The target was the ribosomal silencing factor RsfS from Chloroflexota.

Target sequence: MQKTDIPNTVKEAQTGRSLQTLSQTPSRTLTLARLAVDAAADKKAENILLLDLHDLSMVADYFVICSGSNDRQLRAIADGIDDSLRKEHKARPHHIEGSDVGGWVLMDYGDLIIHIFAPSHRAHYNLEALWAKAPVLLRMQ

Starting minibinder sequence: SEEDRAFLEYAQSLIPLFKRALLPDVFKTYVELVDIYSDLVKNEAPPDDIRFLKYLLGKAVGRVLKHAKEVLEKRRRNGK

Backbone model:
């Protein structure tokens, strides 16, 4: 997969994305997303979803959405993802929004965005419903 | 805040362009994001929630603007 975002135009992505999906060669961003899922699971995150937003994307190519039961677990999940992606692939978030106290942490890795929610915040905003047509590549309870 | 309201107005101003540039389902999702953000700003939701939605909407605007420019430039080329 190309490492630049320049070929990720919506026109080029639509044409090339279908071909790349059929090839079943994982992109670097998908590799990072799967690693983020594993890191979240290691920290006991619940209801983990990996969504493929390529054809529906206006925000990112992938979302990872998961839940933590309390403020300390939200922090542990975020730190675990940060440590794992940095250690394994030298990937650092472009931006982290929010804090463990606020019930929602967002980690933006460019074409991958990770959402870590307290369950009440997740239910209230229901972000996954906005992309209900997106393929679910992975689901963990 | 005044900054949050200004961004809302900007995102709303892009709707006619984005309607032309995006597939219908993608455009519908854009409008839904704008509506959620509008509700948060108008109802003075917690500032953290406003920042989260503003951040997501800002990413959407940036990616869609890149796409919209490419679509319009392609239309000019086809008009030769």
């Amino acid at each position: 997969m190309q490492k630049t975002d320049i070929p990720n135009t919506v026109k080029e992505a639509q044409t090339g994305r279908s071909l790349q999906t059929l090839s079943q060669t994982p992109s670097r961003t998908l590799t990072l997303a799967r690693l983020a899922v594993d890191a979240a699971a290691d920290k006991k995150a619940e209801n983990i979803l990996l969504l493929d937003l390529h054809d529906l994307s206006m925000v990112a190519d992938y979302f990872v959405i998961c839940s933590g039961s309390n403020d300390r677990q939200l922090r542990a999940i975020a730190d675990g993802i940060d440590d794992s992606l940095r250690k394994e692939h030298k990937a650092r978030p472009h931006h982290i929004e929010g804090s463990d106290v606020g019930g929602w942490v967002l980690m933006d890795y460019g074409d991958l965005i990770i959402h870590i929610f307290a369950p009440s915040h997740r239910a209230h905003y229901n972000l996954e419903a906005l992309w209900a047509k997106a393929p679910v590549l992975l689901r963990m309870q | 805040s005044e900054e949050d309201r200004a961004f809302l107005e900007y995102a709303q101003s892009l709707i006619p362009l984005f309607k032309r540039a995006l597939l219908p389902d993608v455009f519908k999702t854009y409008v839904e994001l704008v509506d959620i953000y509008s509700d948060l700003v108008k109802n003075e939701a917690p500032p953290d929630d406003i920042r989260f939605l503003k951040y997501l909407l800002g990413k959407a605007v940036g990616r869609v603007l890149k796409h919209a420019k490419e679509v319009l430039e392609k239309r000019r080329r086809n008009g030769k």

Every structure and binding effect described here was computed rather than measured.

L33D left the binder's predicted hold on the target far looser than that of the starting design, which served as the reference. In helix 2, binder L33 had only grazed target M58, V59 and L130, and the aspartate grazed L130 and W131. The binder shifted, and its E32, L53 and R63 lost packing against target L130, Y125 and V59, respectively. A charge was probably hard to accommodate in these nonpolar surroundings.

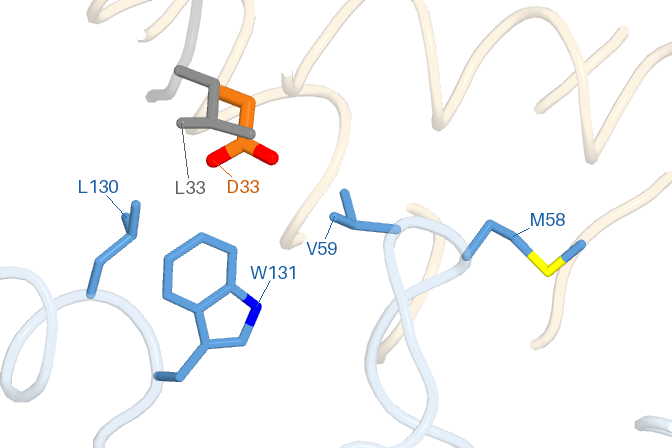
L33D near target M58, V59, L130 and W131, with the old side chain gray, the new one orange and target residues blue. The close-ups each come from a single predicted structure, whose polar contacts are dashed; the text goes by what most predictions agree on, which may be fewer bonds.

When L40M was made in helix 2, predicted binding stayed about level. Methionine rested against target Y125 as leucine had, although binder L53 lost its contact with that ring. Either hydrophobic side chain seemed adequate, and the reference kept leucine.

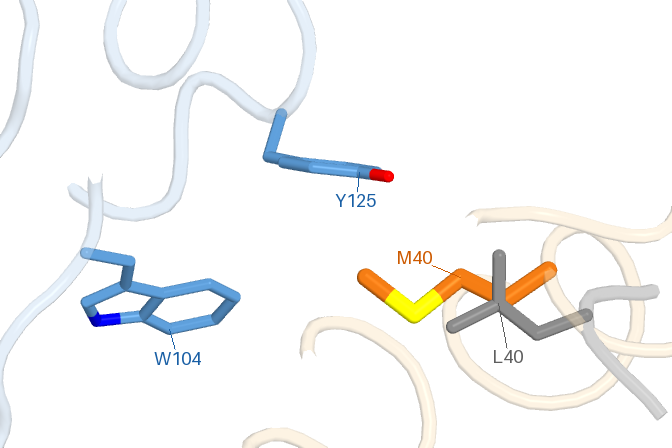
L40M beside target W104 and Y125.

Introducing I36P+Y55I sharply decreased the predicted affinity. Binder I36 had touched target L130, while Y55, in helix 3, had lain against target H95, L106 and D108 and hydrogen-bonded to D108. The variant could not be placed reliably on the target. Proline may have disrupted helix 2, and isoleucine lacks tyrosine's ring and hydroxyl, but their effects could not be separated.

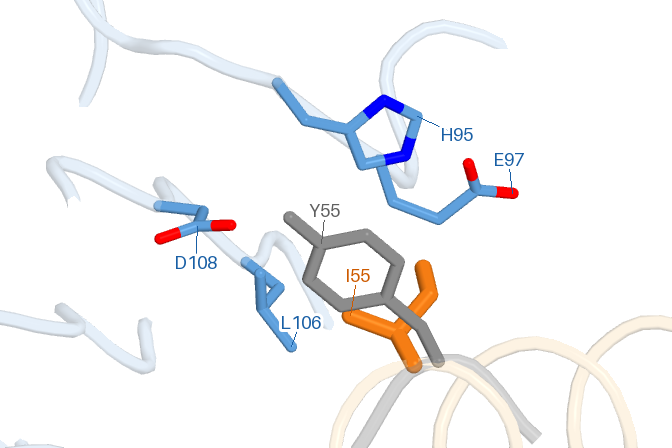
Y55I with target H95, E97, L106 and D108.

V26I+R63K left the modelled hold much as it was. In helix 2, isoleucine extended valine's contact with target L56 to D55 and S57, and binder T29 gained a hydrogen bond to the target L56 backbone. In helix 3, lysine kept arginine's packing with target M58 and salt bridge to D111, but gave up V59, A60 and the bridge to D61. Gains and losses may have cancelled, and neither replacement was retained.

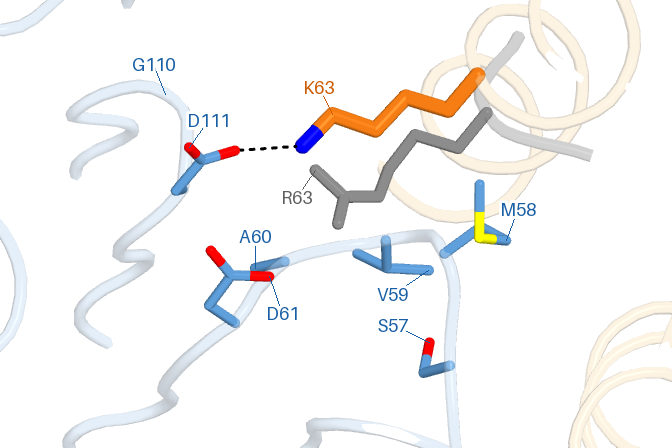
R63K with target M58, V59, A60, D61 and D111.

With L23Y+Y55L, computed binding went down. Binder loop residue L23 had no steady partner, whereas tyrosine reached target K11. Leucine at position 55 still met target H95 and L106 but lost the packing and hydrogen bond with D108. The binder also moved, and its F52 left target L106. Losing the D108 interaction was a plausible cause, though the loop replacement could have contributed.

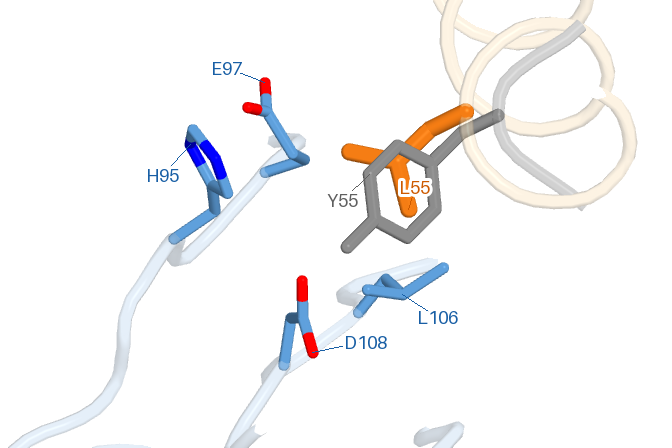
Y55L among target H95, E97, L106 and D108.

Introducing K59M into helix 3 lowered the expected affinity. The lysine had packed against target V59, D108 and I113, forming a salt bridge with D108 and a hydrogen bond to the G110 backbone. Methionine preserved only the V59 and I113 contacts, which in this variant apparently did not compensate for the missing polar interactions.

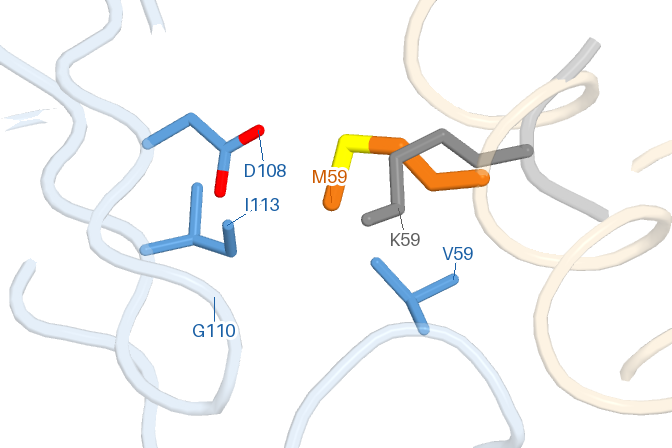
K59M with target V59, D108, G110 and I113.

Y55N+A60M made the predicted grip far looser, and no dependable bound arrangement emerged. Asparagine removed the ring that had covered target H95 and L106, while methionine added bulk where binder A60 had sat against target M58. Lost packing, crowding or both could have unseated helix 3.

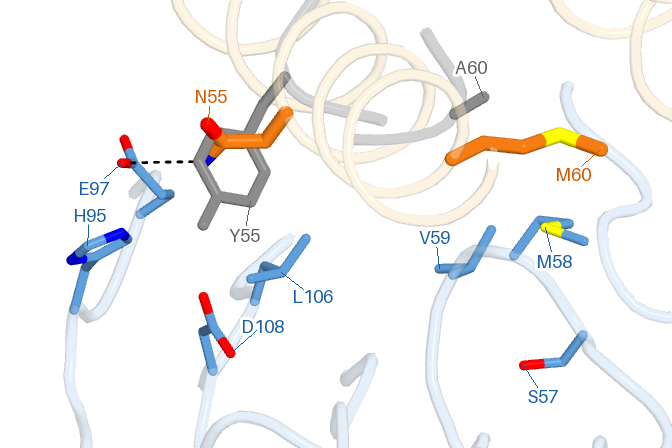
Y55N+A60M near target M58, V59, H95, L106 and D108.

When K59W was made, predicted binding fell steeply. The binder's position was too uncertain for new contacts to be assigned. A large, rigid indole probably fitted poorly where the slender lysine had lain among target V59, D108 and I113.

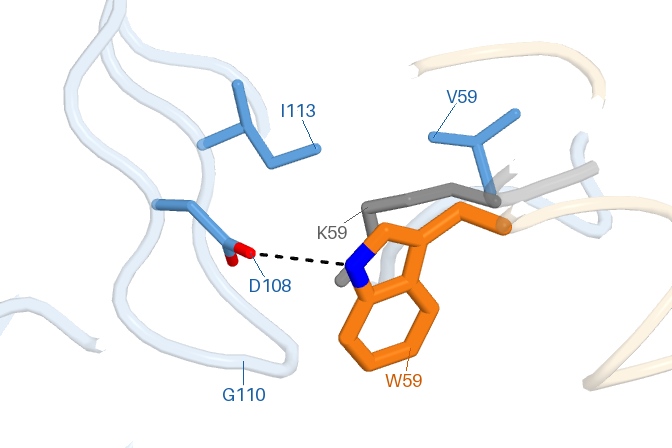
K59W beside target V59, D108, G110 and I113.

Introducing K59L+E70K left the computed affinity essentially unchanged, and the reference stood. Leucine kept only the contact with target V59, and binder L53 lost target Y125. Position 70, farther along helix 3, had no lasting target contact with either charge. The contacts did not explain why this pair fared better than K59M, but the result suggested that the salt bridge to target D108 was not indispensable.

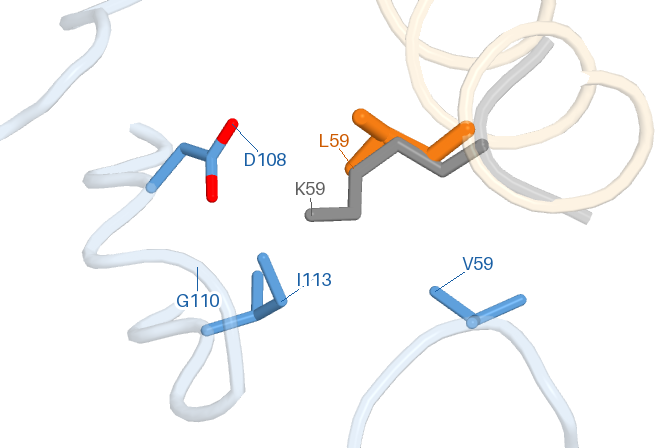
K59L near target V59, D108, G110 and I113.

V64S left the predicted hold far tighter, and this variant became the reference. Serine in helix 3 touched target M58, as valine had. Elsewhere, binder V26 gained packing with target D55 and S57, while binder K28 came near the similarly charged target K133. A smaller, more polar side chain may have let the binder settle differently against the M58 loop, but the contacts did not account for so large a gain.

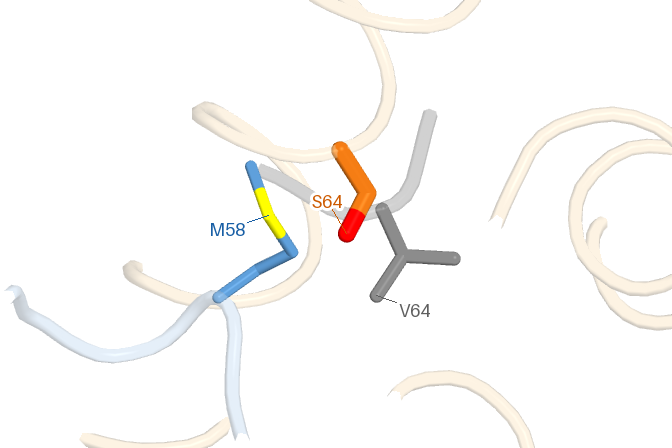
V64S next to target M58.

With Y55Q made in this new reference, modelled binding dropped sharply. Glutamine only brushed target H95, E97 and L106, losing tyrosine's close packing and its hydrogen bond to D108. As a lone replacement, it indicated that a flexible polar side chain could not stand in for a ring on these target strands.

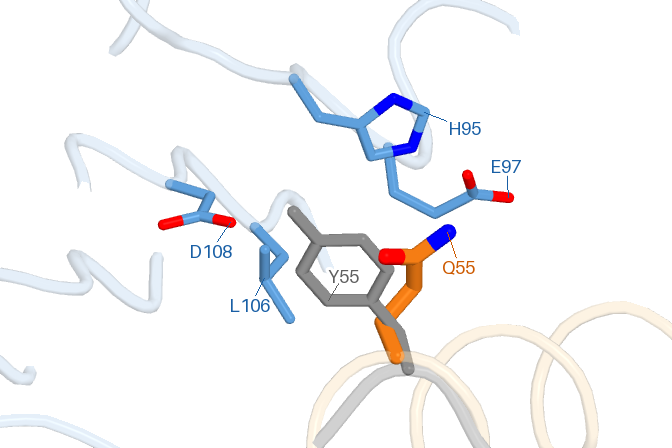
Y55Q with target H95, E97, L106 and D108.

Introducing L56Y into helix 3 decreased the predicted affinity. Tyrosine kept leucine's contacts with target L106 and H115, reached L127 and W131, and hydrogen-bonded to H115, while binder L53 lost target W104. The added contacts thus brought no net benefit, perhaps because the larger ring disturbed neighboring packing.

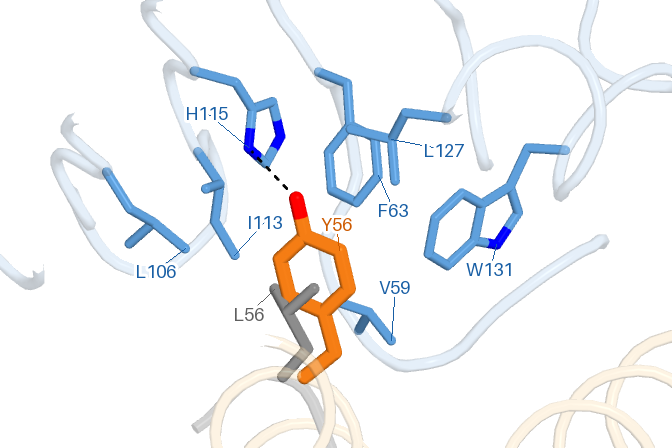
Binder L56Y among target L106, H115, L127 and W131.

K74E left the computed hold about as it was. Neither lysine nor glutamate engaged the target steadily from this site late in helix 3, which probably explained the indifference to charge reversal. The reference was unchanged.

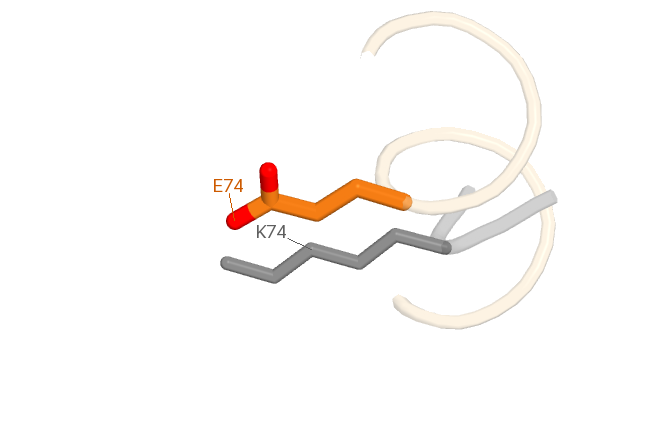
K74E, with no target residue near enough to be drawn.

When T29D+K74E was made, predicted binding went up, and both replacements joined V64S in the reference. In helix 2, threonine had hydrogen-bonded to the target L56 backbone. Aspartate instead packed against target L56 and S57 and hydrogen-bonded to S57 and W131, both able to donate to a carboxylate.

Binder L22 and L33 gained packing with target M58 and W131, respectively, and binder D49 gained a hydrogen bond to target H124. Meanwhile, binder F52 lost target E97 and G98, and binder L53 lost target W104. Since E74 still had no steady partner and had made little difference alone, T29D was the likely source of the gain.

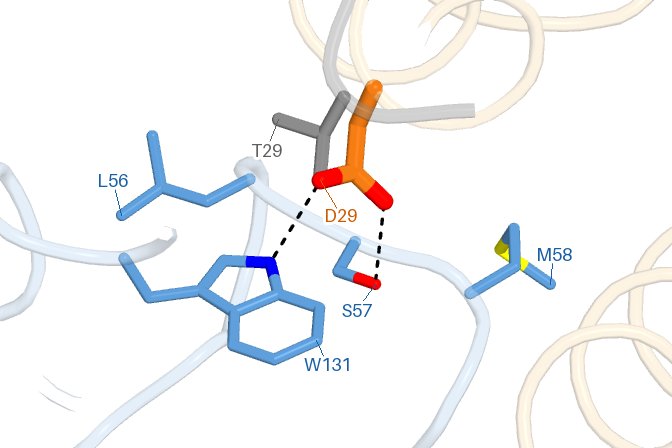
T29D with target L56, S57, M58 and W131.

Introducing V26T left the expected affinity about the same. Threonine, close to valine in shape, touched the same target stretch of D55, L56, S57 and M58, and binder A60 gained contact with target M58. This site seemed to tolerate a hydroxyl without profiting from it, and valine stayed.

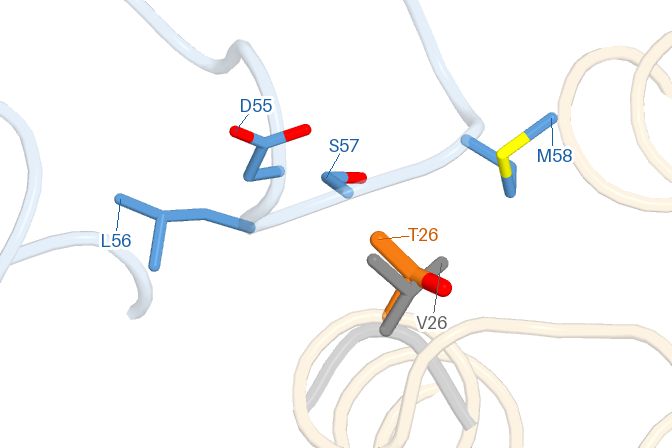
V26T along target D55, L56, S57 and M58.

D25Y left the modelled grip roughly where it was and was not kept. In helix 2, aspartate had only skimmed target D55 and L56, and tyrosine skimmed those and K133. Binder L23 and D49 lost packing with target D55 and Y125, respectively. Position 25 appeared too peripheral for a ring to help.

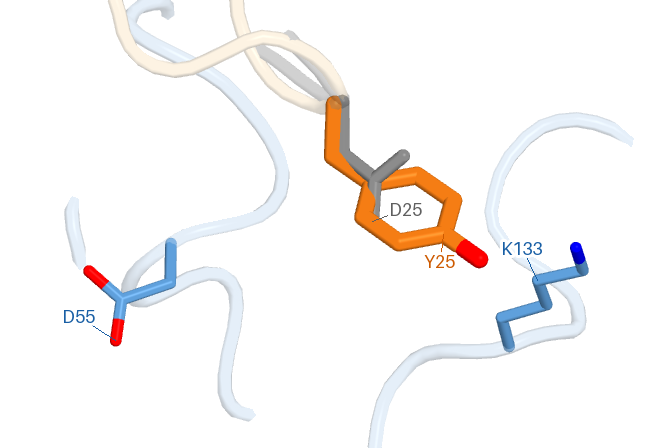
D25Y near target D55 and K133.

With D29I, computed binding fell far below the reference. Isoleucine packed against target L56, L130 and W131 but gave up the hydrogen bonds to S57 and W131. Binder D25 gained a salt bridge to target K133, and binder L33 and L40 gained target L130 and Y125, respectively. However, binder L22 lost target M58, and binder L23 and V26 lost target D55. Aspartate's hydrogen bonds had probably anchored this region to the target loop in a way that hydrophobic contact could not.

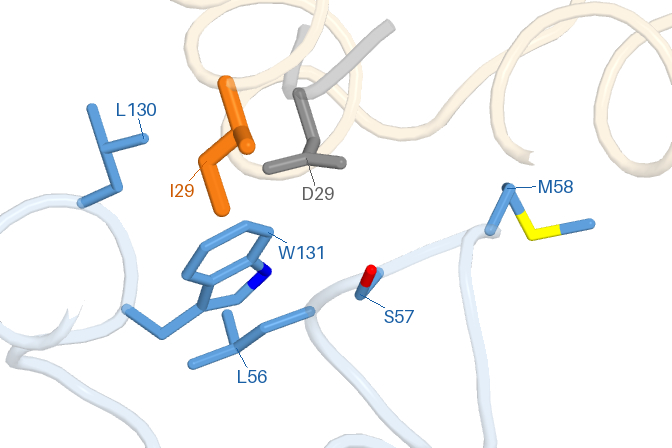
D29I with target L56, S57, M58, L130 and W131.

Introducing A60Y+R63H greatly decreased the predicted affinity. Binder A60 had touched target V59, and tyrosine spread onto S57 and M58 as well. Histidine kept arginine's packing and backbone hydrogen bond with target M58, but lost target V59, A60 and the salt bridges to D61 and D111. Binder L22, R51 and Y55 also parted from target M58, D100 and E97, respectively. Crowding by tyrosine or the loss of a long cation beside acidic residues could have been responsible, and neither was tested alone.

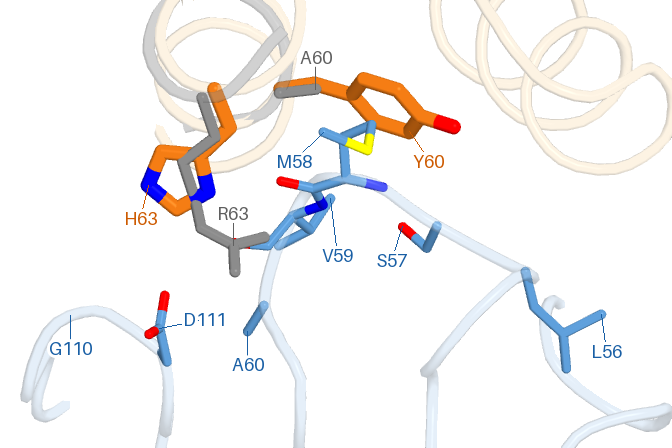
Binder A60Y+R63H beside target S57, M58, V59, A60 and D111.

E32M+Y55H left the predicted hold about as it was, and the pair was not carried forward. In helix 2, methionine settled against target L130, which glutamate had only grazed. Histidine preserved tyrosine's packing with target H95, L106 and D108 and the hydrogen bond to D108, though not the E97 contact. Binder R51 lost its salt bridge to target D100. Another hydrogen-bonding ring seemed acceptable at position 55, although methionine might have masked a cost.

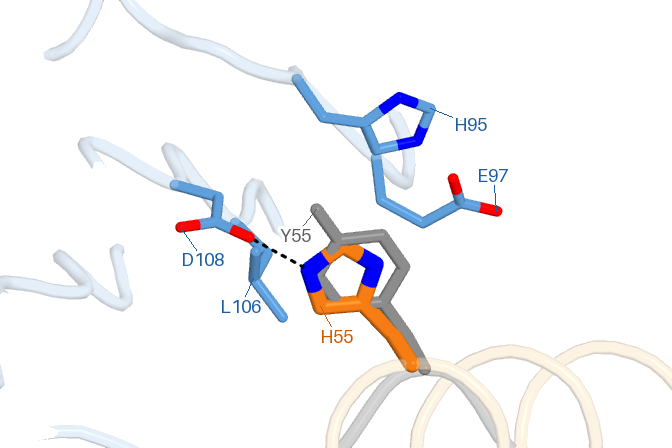
Y55H among target H95, E97, L106 and D108.

The best design overall, predicted to bind far better than the start, carried T29D+V64S+K74E: SEEDRAFLEYAQSLIPLFKRALLPDVFKDYVELVDIYSDLVKNEAPPDDIRFLKYLLGKAVGRSLKHAKEVLEERRRNGK

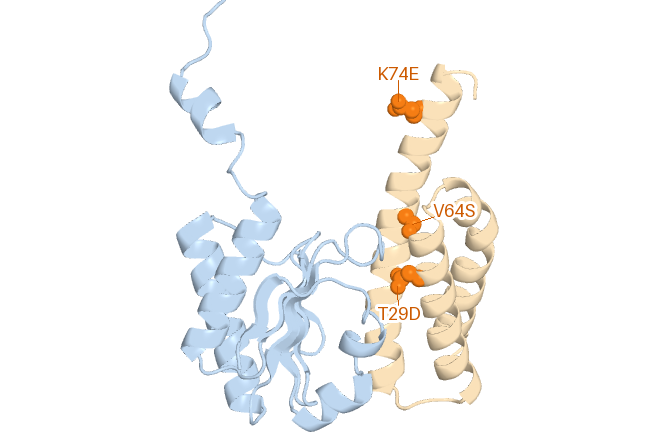
The final complex, with the target pale blue, the binder pale orange and the side chains of T29D+V64S+K74E as orange spheres.

Taken together, the predictions favored a binder that engaged both the target's D55 to D61 loop and its strands. In binder helix 2, they favored aspartate at 29, hydrogen-bonded to target S57 and W131, and a branched side chain at 26, with nonpolar residues at 33 and 36 facing target W131 and L130. In helix 3, they favored a hydrogen-bonding ring at 55 directed at target D108, leucine over tyrosine at 56, and serine over valine at 64. Lysine suited position 59, although leucine was tolerated alongside E70K, and a long cation at 63 appeared to suit target D111. Binder D49, R51 and F52 were never varied, but in the final model they supplied, respectively, hydrogen bonds to target H124 and Y125, salt bridges to E97 and D100, and packing around W104 and F117.

The predictions disfavored aspartate at binder position 33, isoleucine at 29, loss of the ring at 55, and methionine or tryptophan at 59. Proline at 36, bulky residues at 60 and histidine at 63 also looked best avoided, though that evidence came only from paired replacements.